Researcher: The target is a NUDIX hydrolase from Phyllobacteriaceae, possibly one domain of it: MRKKKAKVFAKKGKTLRQVGALPYRIGPDGDIEVMLVTSRRKGRFILPKGWKMKGKTKPAAAAQEATEEAGVIGAPPESSVGRYRYQKRLGSVKAAIFVTIFPICVQRQLSKWPEQRERKRVWVKPSKAVTLIDEPGLAGLVADARCDGFRLGGAATNGTGEGKRASRA

The starting minibinder is: DDETDNSPATRRRLRRQILRQLRRLRRIIRRFKRLGSPLYAKYVNLVDTDDDGWKDIEAENLRIILKNLRRKVRRRRRELRRAQ

The two are predicted to dock like this:
Amino acid sequence: MRKKKAKVFAKKGKTLRQVGALPYRIGPDGDIEVMLVTSRRKGRFILPKGWKMKGKTKPAAAAQEATEEAGVIGAPPESSVGRYRYQKRLGSVKAAIFVTIFPICVQRQLSKWPEQRERKRVWVKPSKAVTLIDEPGLAGLVADARCDGFRLGGAATNGTGEGKRASRA
Amino acid sequence: DDETDNSPATRRRLRRQILRQLRRLRRIIRRFKRLGSPLYAKYVNLVDTDDDGWKDIEAENLRIILKNLRRKVRRRRRELRRAQ
């Protein structure tokens, strides 16, 4: 149903937009881990994502995609970590799709979830996620989010602005 | 393979297989560079050289990763053949 509308948009040359989630947690060593899921058809590592939802904000839609595709629950912030572009064949045309990604601090991981039979999920360090992801724009977003504009664990969990470890060389 | 086996020996074996696939990917990406293929720029930043970052991953997840990397190697090899 939504794919038919996307084909019409693509034939008219209109920009296609999705929202997605970067599920993350603080591992036992204090380092961030991110969750990847596999795509349905080709089994490629991606983030949970989907079309915008009528009556939902982009962050809320991203959180719902994380629950449906990855079986994780968390509150998204208002701000995204960025967006990336990928190409998808829609009928006779190739269309660019832009995906805005919101970080989701995972509060709960479900043992049963809607797309459990269709998708695998894995927790990995961001440096490994960069290696596993085929789409260069998505890989770059994960790397950038870790470095500069991404404030997942240290500031949020500490509340004092304290670094990861005072004694780390 | 016992798909439920999460022993340290199984995890070590799966990590070695993962590292082998990563070495194969690096070799293919270097071939794109030598050929002057535009695919080099596409893939060069996706190469991982940190072999220690795969420890502490459960065997179930290592199996998923390994299956994905094997598919990726096959796809890069097809692309390499087309570029030659």

Modeller: All structures and binding changes here are computed predictions, not observations.

Researcher: True or false: Leu46→Val + Asp48→Tyr would boost the binder's affinity.

Modeller: False; predicted affinity falls sharply. In a binder loop, Leu46 rests against target Asp134, while Asp48 touches target Thr131 and forms a salt bridge with Lys128. Tyrosine cannot supply that charge, and valine has less reach. Either could explain why no reliable pose emerges.

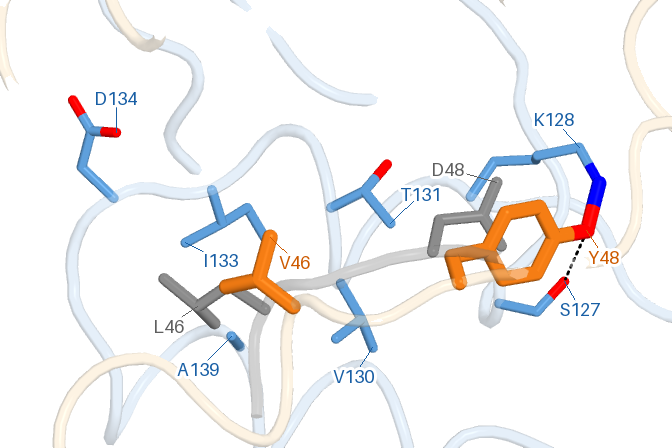
Leu46→Val + Asp48→Tyr near target Lys128, Thr131 and Asp134, with old side chains gray, new ones orange and target residues blue. Dashes in these pictures mark polar contacts in a single prediction; the text goes by what most predictions agree on, which may be fewer bonds.

Researcher: Would Ile65→Val + Arg76→Leu, in helix 3, be a step backward?

Modeller: Yes, modelled binding worsens. Valine keeps isoleucine's contact with target Leu132, but leucine gives up Arg76's salt bridge to target Asp134. The lost charge is a plausible cause, though the smaller valine may contribute.

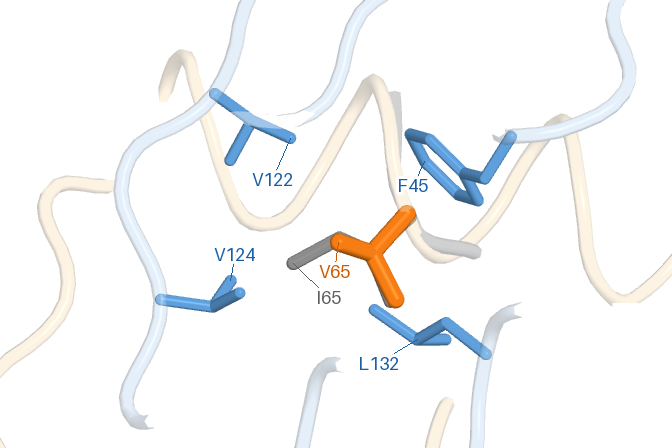
Ile65→Val beside target Phe45 and Leu132.

Researcher: Does Gly53→Ala leave binding unchanged?

Modeller: No, predicted binding drops steeply, with no convincing pose. This loop glycine only grazes target Lys128, so contacts explain little. Perhaps the loop needs a backbone shape that glycine adopts more easily.

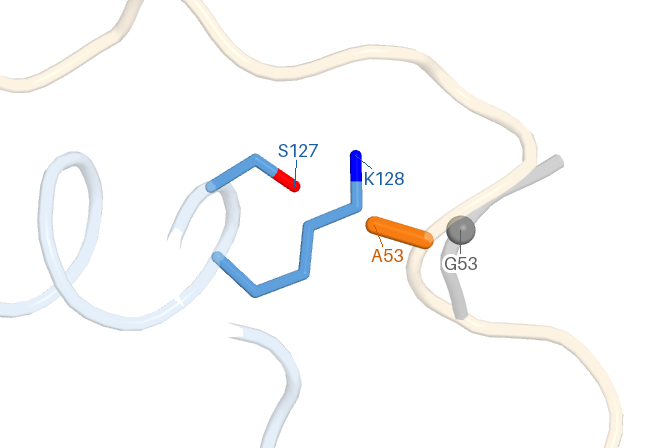
Gly53→Ala overlaid on the earlier pose, near target Ser127 and Lys128.

Researcher: True or false: Ile64→Leu would raise affinity.

Modeller: True, predicted affinity goes up. From helix 3, isoleucine lies against Phe45, Lys120 and Val122 on the target's strands. Leucine trades Val122 for Thr38, and its different branching may fit better. Binder Ile65 also reaches target Phe45, and binder Lys72 gains a hydrogen bond to target Ile133's backbone. This becomes the working design.

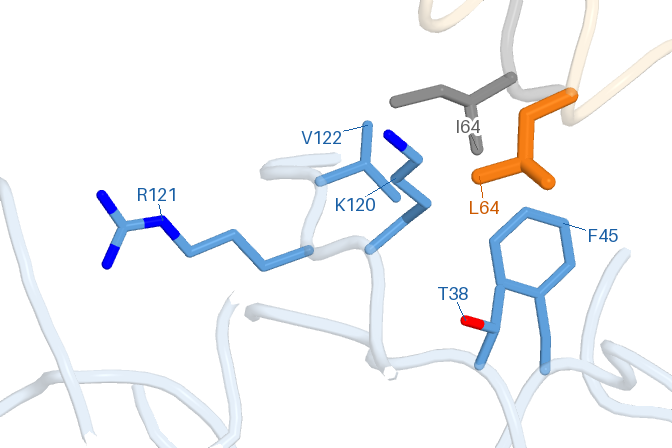
Ile64→Leu among target Thr38, Phe45, Lys120 and Val122.

Researcher: Would Arg71→Asp + Lys72→Tyr set the binder back?

Modeller: Yes, modelled binding is far worse, and the placement is uncertain. These helix 3 residues donate hydrogen bonds to the target's backbone, Arg71 at Lys42 and Lys72 at Thr131 and Ile133. Aspartate cannot donate, and tyrosine poorly mimics a flexible amine, so both are suspects.

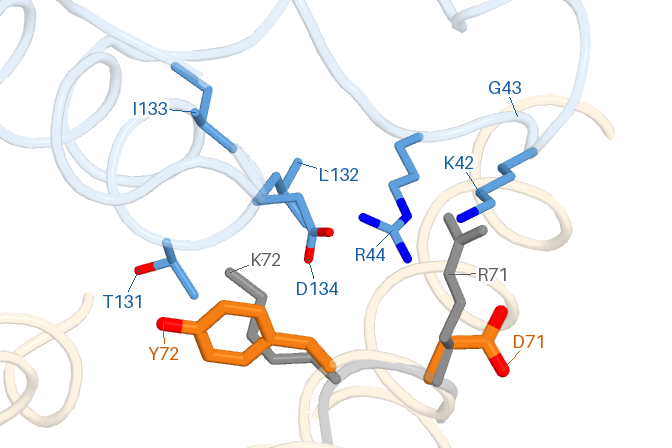
Arg71→Asp + Lys72→Tyr overlaid on the earlier pose, near target Lys42, Thr131 and Ile133.

Researcher: Does binding stay the same with Leu39→Asp?

Modeller: No, it is predicted to fall heavily, without a dependable pose. Leu39, in helix 2, has no lasting target contact, so the interface offers no explanation. A charge here might disturb the binder's own fold.

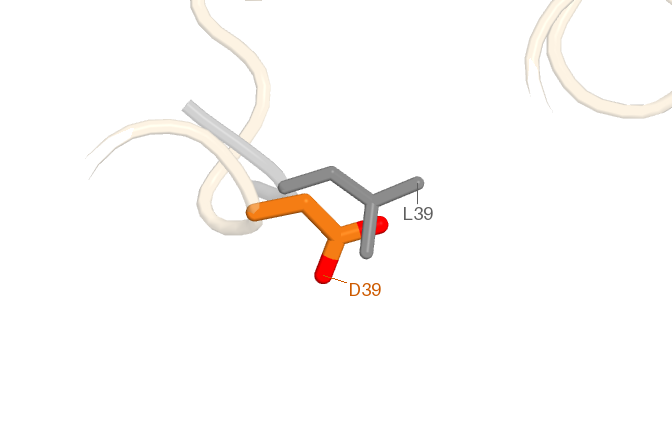
Leu39→Asp overlaid on the earlier pose, with no target residue close enough to draw.

Researcher: True or false: Leu46→Phe + Arg71→Gln would strengthen binding.

Modeller: False; computed affinity plunges, and no clear pose remains. In the working design, Leu46 nestles against target Pro136 and Ala139, where a ring may be too bulky. Glutamine also shortens the side chain that reaches target Lys42, so the cause is unsettled.

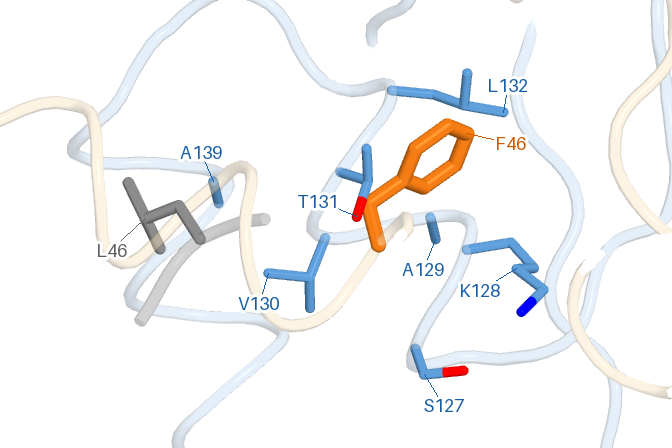
Leu46→Phe overlaid on the earlier pose, near target Thr131 and Ala139.

Researcher: Would Asp52→Asn + Leu69→Lys be a step backward?

Modeller: Yes, a large one in the prediction. Loop position 52 holds no steady contact either way. In helix 3, Lys69 replaces leucine's packing on target Leu132 with a hydrogen bond to Thr131's backbone. The binder shifts, and its Leu46 and Asp48 lose contacts. Losing nonpolar packing is a likely contributor.

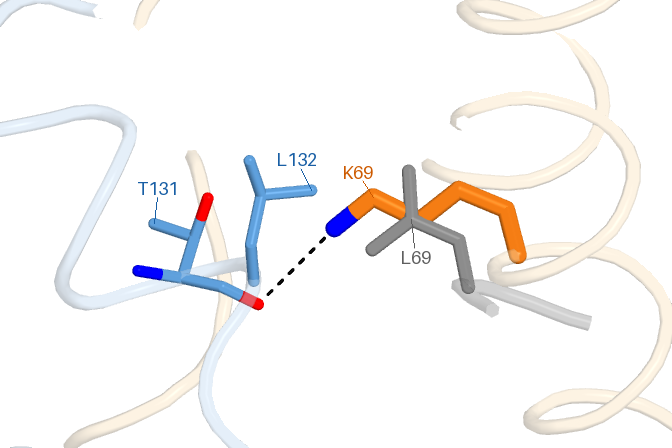
Leu69→Lys beside target Thr131 and Leu132.

Researcher: Does Leu46→Tyr leave binding unchanged?

Modeller: No, modelled binding goes far down, with no trustworthy pose. This single change suggests that leucine's site against target Pro136 and Ala139 accommodates a large, polar-tipped ring poorly.

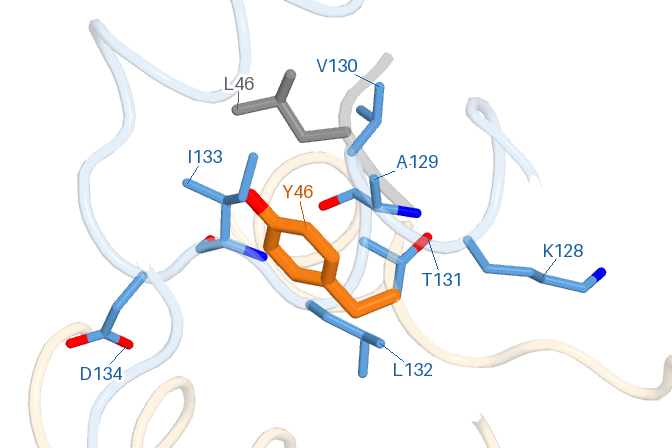
Leu46→Tyr overlaid on the earlier pose, near target Val130, Thr131 and Asp134.

Researcher: True or false: Tyr43→Arg would boost affinity.

Modeller: False; predicted affinity drops greatly, and the binder finds no definite position. Tyr43, in helix 2, just brushes target Pro136, too little to explain this. Its ring may help organize the binder itself.

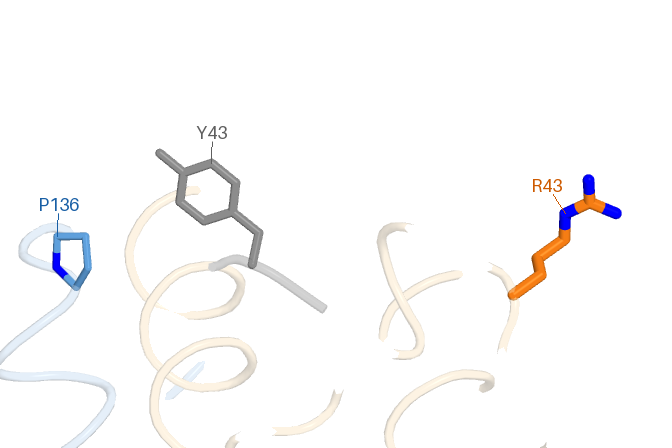
Tyr43→Arg overlaid on the earlier pose, near target Pro136.

Researcher: Would Arg71→Leu weaken the binder?

Modeller: Yes, predicted binding worsens severely, leaving no reliable pose. Leucine removes a positive charge near target Arg44, but also the hydrogen bond to target Lys42's backbone. A nonpolar side chain seems ill suited to this polar spot.

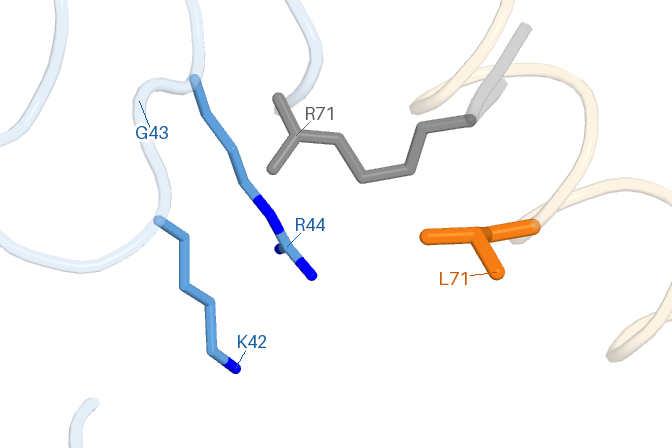
Arg71→Leu overlaid on the earlier pose, near target Lys42, Gly43 and Arg44.

Researcher: Does Leu64→Phe + Asn68→Arg leave binding as it is?

Modeller: No, computed binding is much weaker, despite added contacts. Phe64 keeps leucine's partners and adds target Gly43. One helical turn along, Arg68 retains asparagine's hold on target Gly43 and Phe45, adding a salt bridge to Asp134 and a hydrogen bond to Lys42's backbone. However, it sits near the like-charged target Arg44, and binder Arg71 loses its own hydrogen bond. Crowding or repulsion may outweigh the gains.

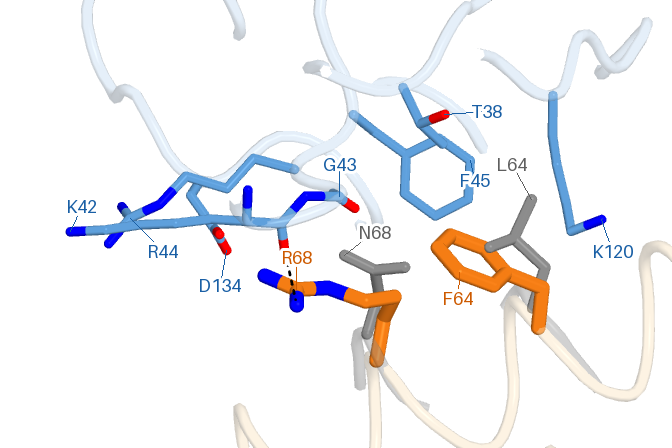
Leu64→Phe + Asn68→Arg near target Gly43, Arg44, Phe45 and Asp134.

Researcher: True or false: Asn45→Asp + Leu64→Asn would improve affinity.

Modeller: False; expected affinity falls a long way, with no settled pose. Loop residue Asn45 hardly meets target Val130, whereas Leu64 covers target Thr38, Phe45 and Lys120. A small polar residue probably covers that patch poorly, though the new charge at 45 could also matter.

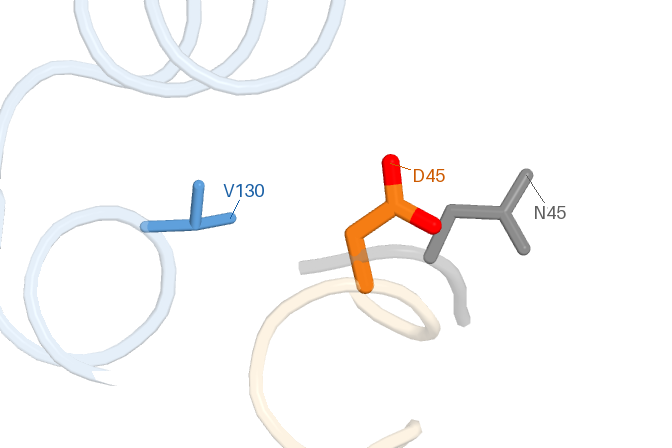
Asn45→Asp overlaid on the earlier pose, near target Val130.

Researcher: Would Leu69→Phe + Arg71→Lys be a step backward?

Modeller: Yes, modelled binding is far poorer. Lys71 preserves the hydrogen bond to target Lys42, and Phe69 touches target Thr131 as well as Leu132. But the pose moves: binder Asp48 loses packing on target Ser127 and Lys128, and binder Lys72 loses its bond to Ile133. The ring may wedge these apart.

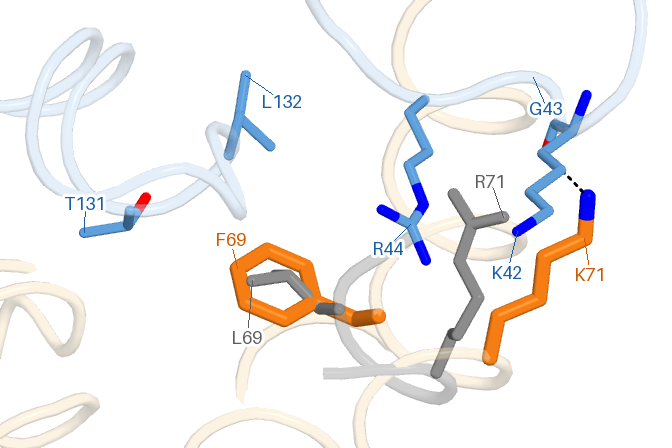
Leu69→Phe + Arg71→Lys near target Lys42, Thr131 and Leu132.

Researcher: Is binding unaffected by Asn68→Leu + Arg71→Tyr?

Modeller: No, the prediction is a steep decline and no credible pose. Asn68 hydrogen-bonds to target Gly43's backbone while resting on Phe45, and leucine could only do the latter. Tyrosine also replaces Arg71's contact with target Lys42, so either change may be responsible.

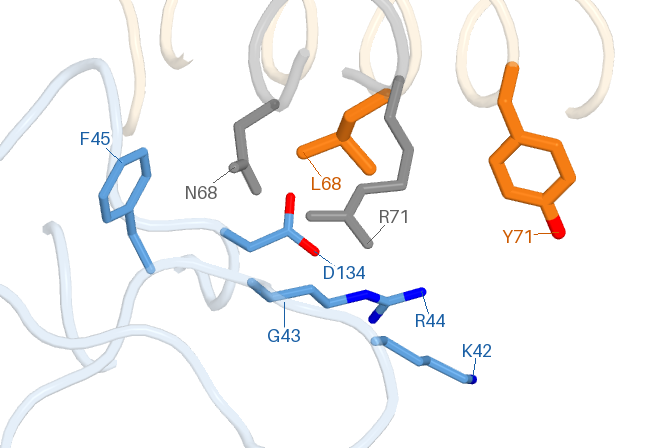
Asn68→Leu + Arg71→Tyr overlaid on the earlier pose, near target Lys42, Gly43 and Phe45.

Researcher: True or false: Asp52→His + Arg71→Gln would boost affinity.

Modeller: True, predicted affinity rises, and both changes enter the working design. His52, like aspartate, makes no persistent contact. Gln71 only skims target Lys42, so Arg71's hydrogen bond is dispensable here, and binder Arg75 gains packing on target Arg44. Staying polar while shedding a charge near Arg44 may help, but neither change is isolated. The result also points to Phe46 as the likelier problem in the earlier design with Gln71.

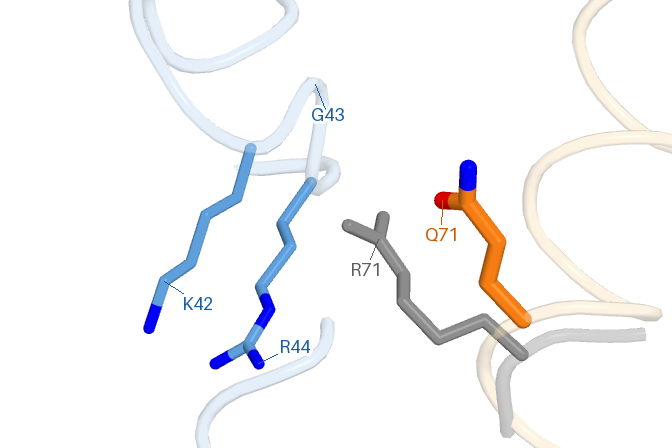
Arg71→Gln beside target Lys42, Gly43 and Arg44.

Researcher: Would Leu46→Tyr be a step backward in this new working design?

Modeller: Yes, predicted binding again worsens greatly, with no clear pose. Leu46 now makes a backbone hydrogen bond to target Thr131 while packing against Pro136 and Ala139. The ring's bulk may disrupt that close approach.

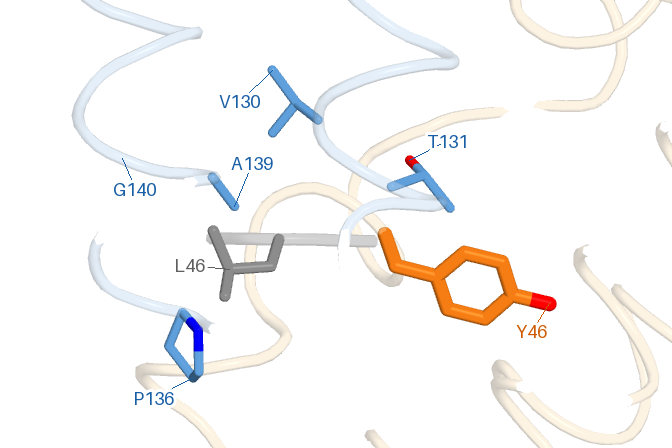
Leu46→Tyr overlaid on the earlier pose, near target Thr131, Pro136 and Ala139.

Researcher: Does Leu46→Ile + Leu64→His leave binding unchanged?

Modeller: No, modelled binding falls sharply. Ile46 loses target Pro136 and Ala139 and scarcely touches Thr131. His64 keeps target Lys120 but loses Thr38 and Phe45. A new salt bridge from binder Lys72 to target Asp134 apparently cannot offset the two lost patches.

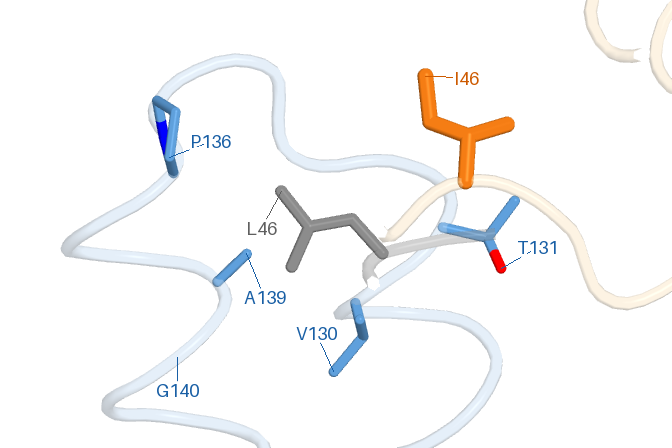
Leu46→Ile near target Thr131, Pro136 and Ala139.

Researcher: Which design is best overall?

Modeller: The one carrying Asp52→His + Ile64→Leu + Arg71→Gln, predicted to bind far better than the start, with a confidently modelled interface: DDETDNSPATRRRLRRQILRQLRRLRRIIRRFKRLGSPLYAKYVNLVDTDDHGWKDIEAENLRLILKNLRQKVRRRRRELRRAQ

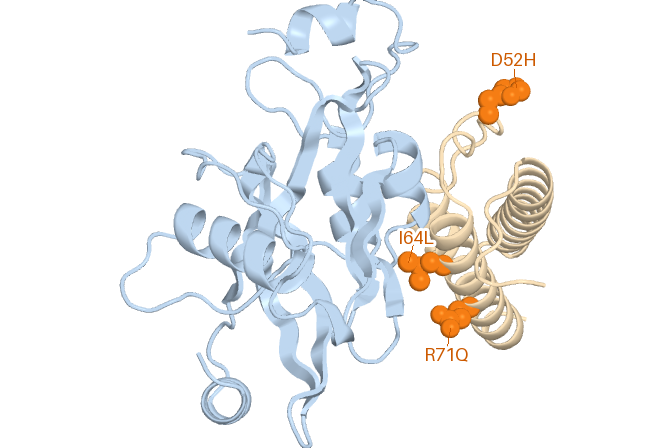
The final complex, with the target pale blue, the binder pale orange and changed side chains as orange spheres.

Researcher: What does this target want from a binder?

Modeller: The predictions favor aliphatic side chains of the right shape: binder Leu46 against target Pro136 and Ala139, Leu64 against Thr38, Phe45 and Lys120, and Ile65 and Leu69 against Leu132. Around these, they favor binder Asp48 paired with target Lys128, and binder Asn68 and Lys72 as hydrogen-bond donors to the target's backbone. Neutral, polar glutamine suits binder position 71, at least alongside His52. Several of these preferences rest on paired changes and remain tentative.

They argue against rings at binder position 46, leucine at 71 and, less certainly, bulkier or polar replacements at 64 and 69. They also favor keeping binder Leu39, Tyr43 and Gly53, whose replacement is costly even with little or no target contact.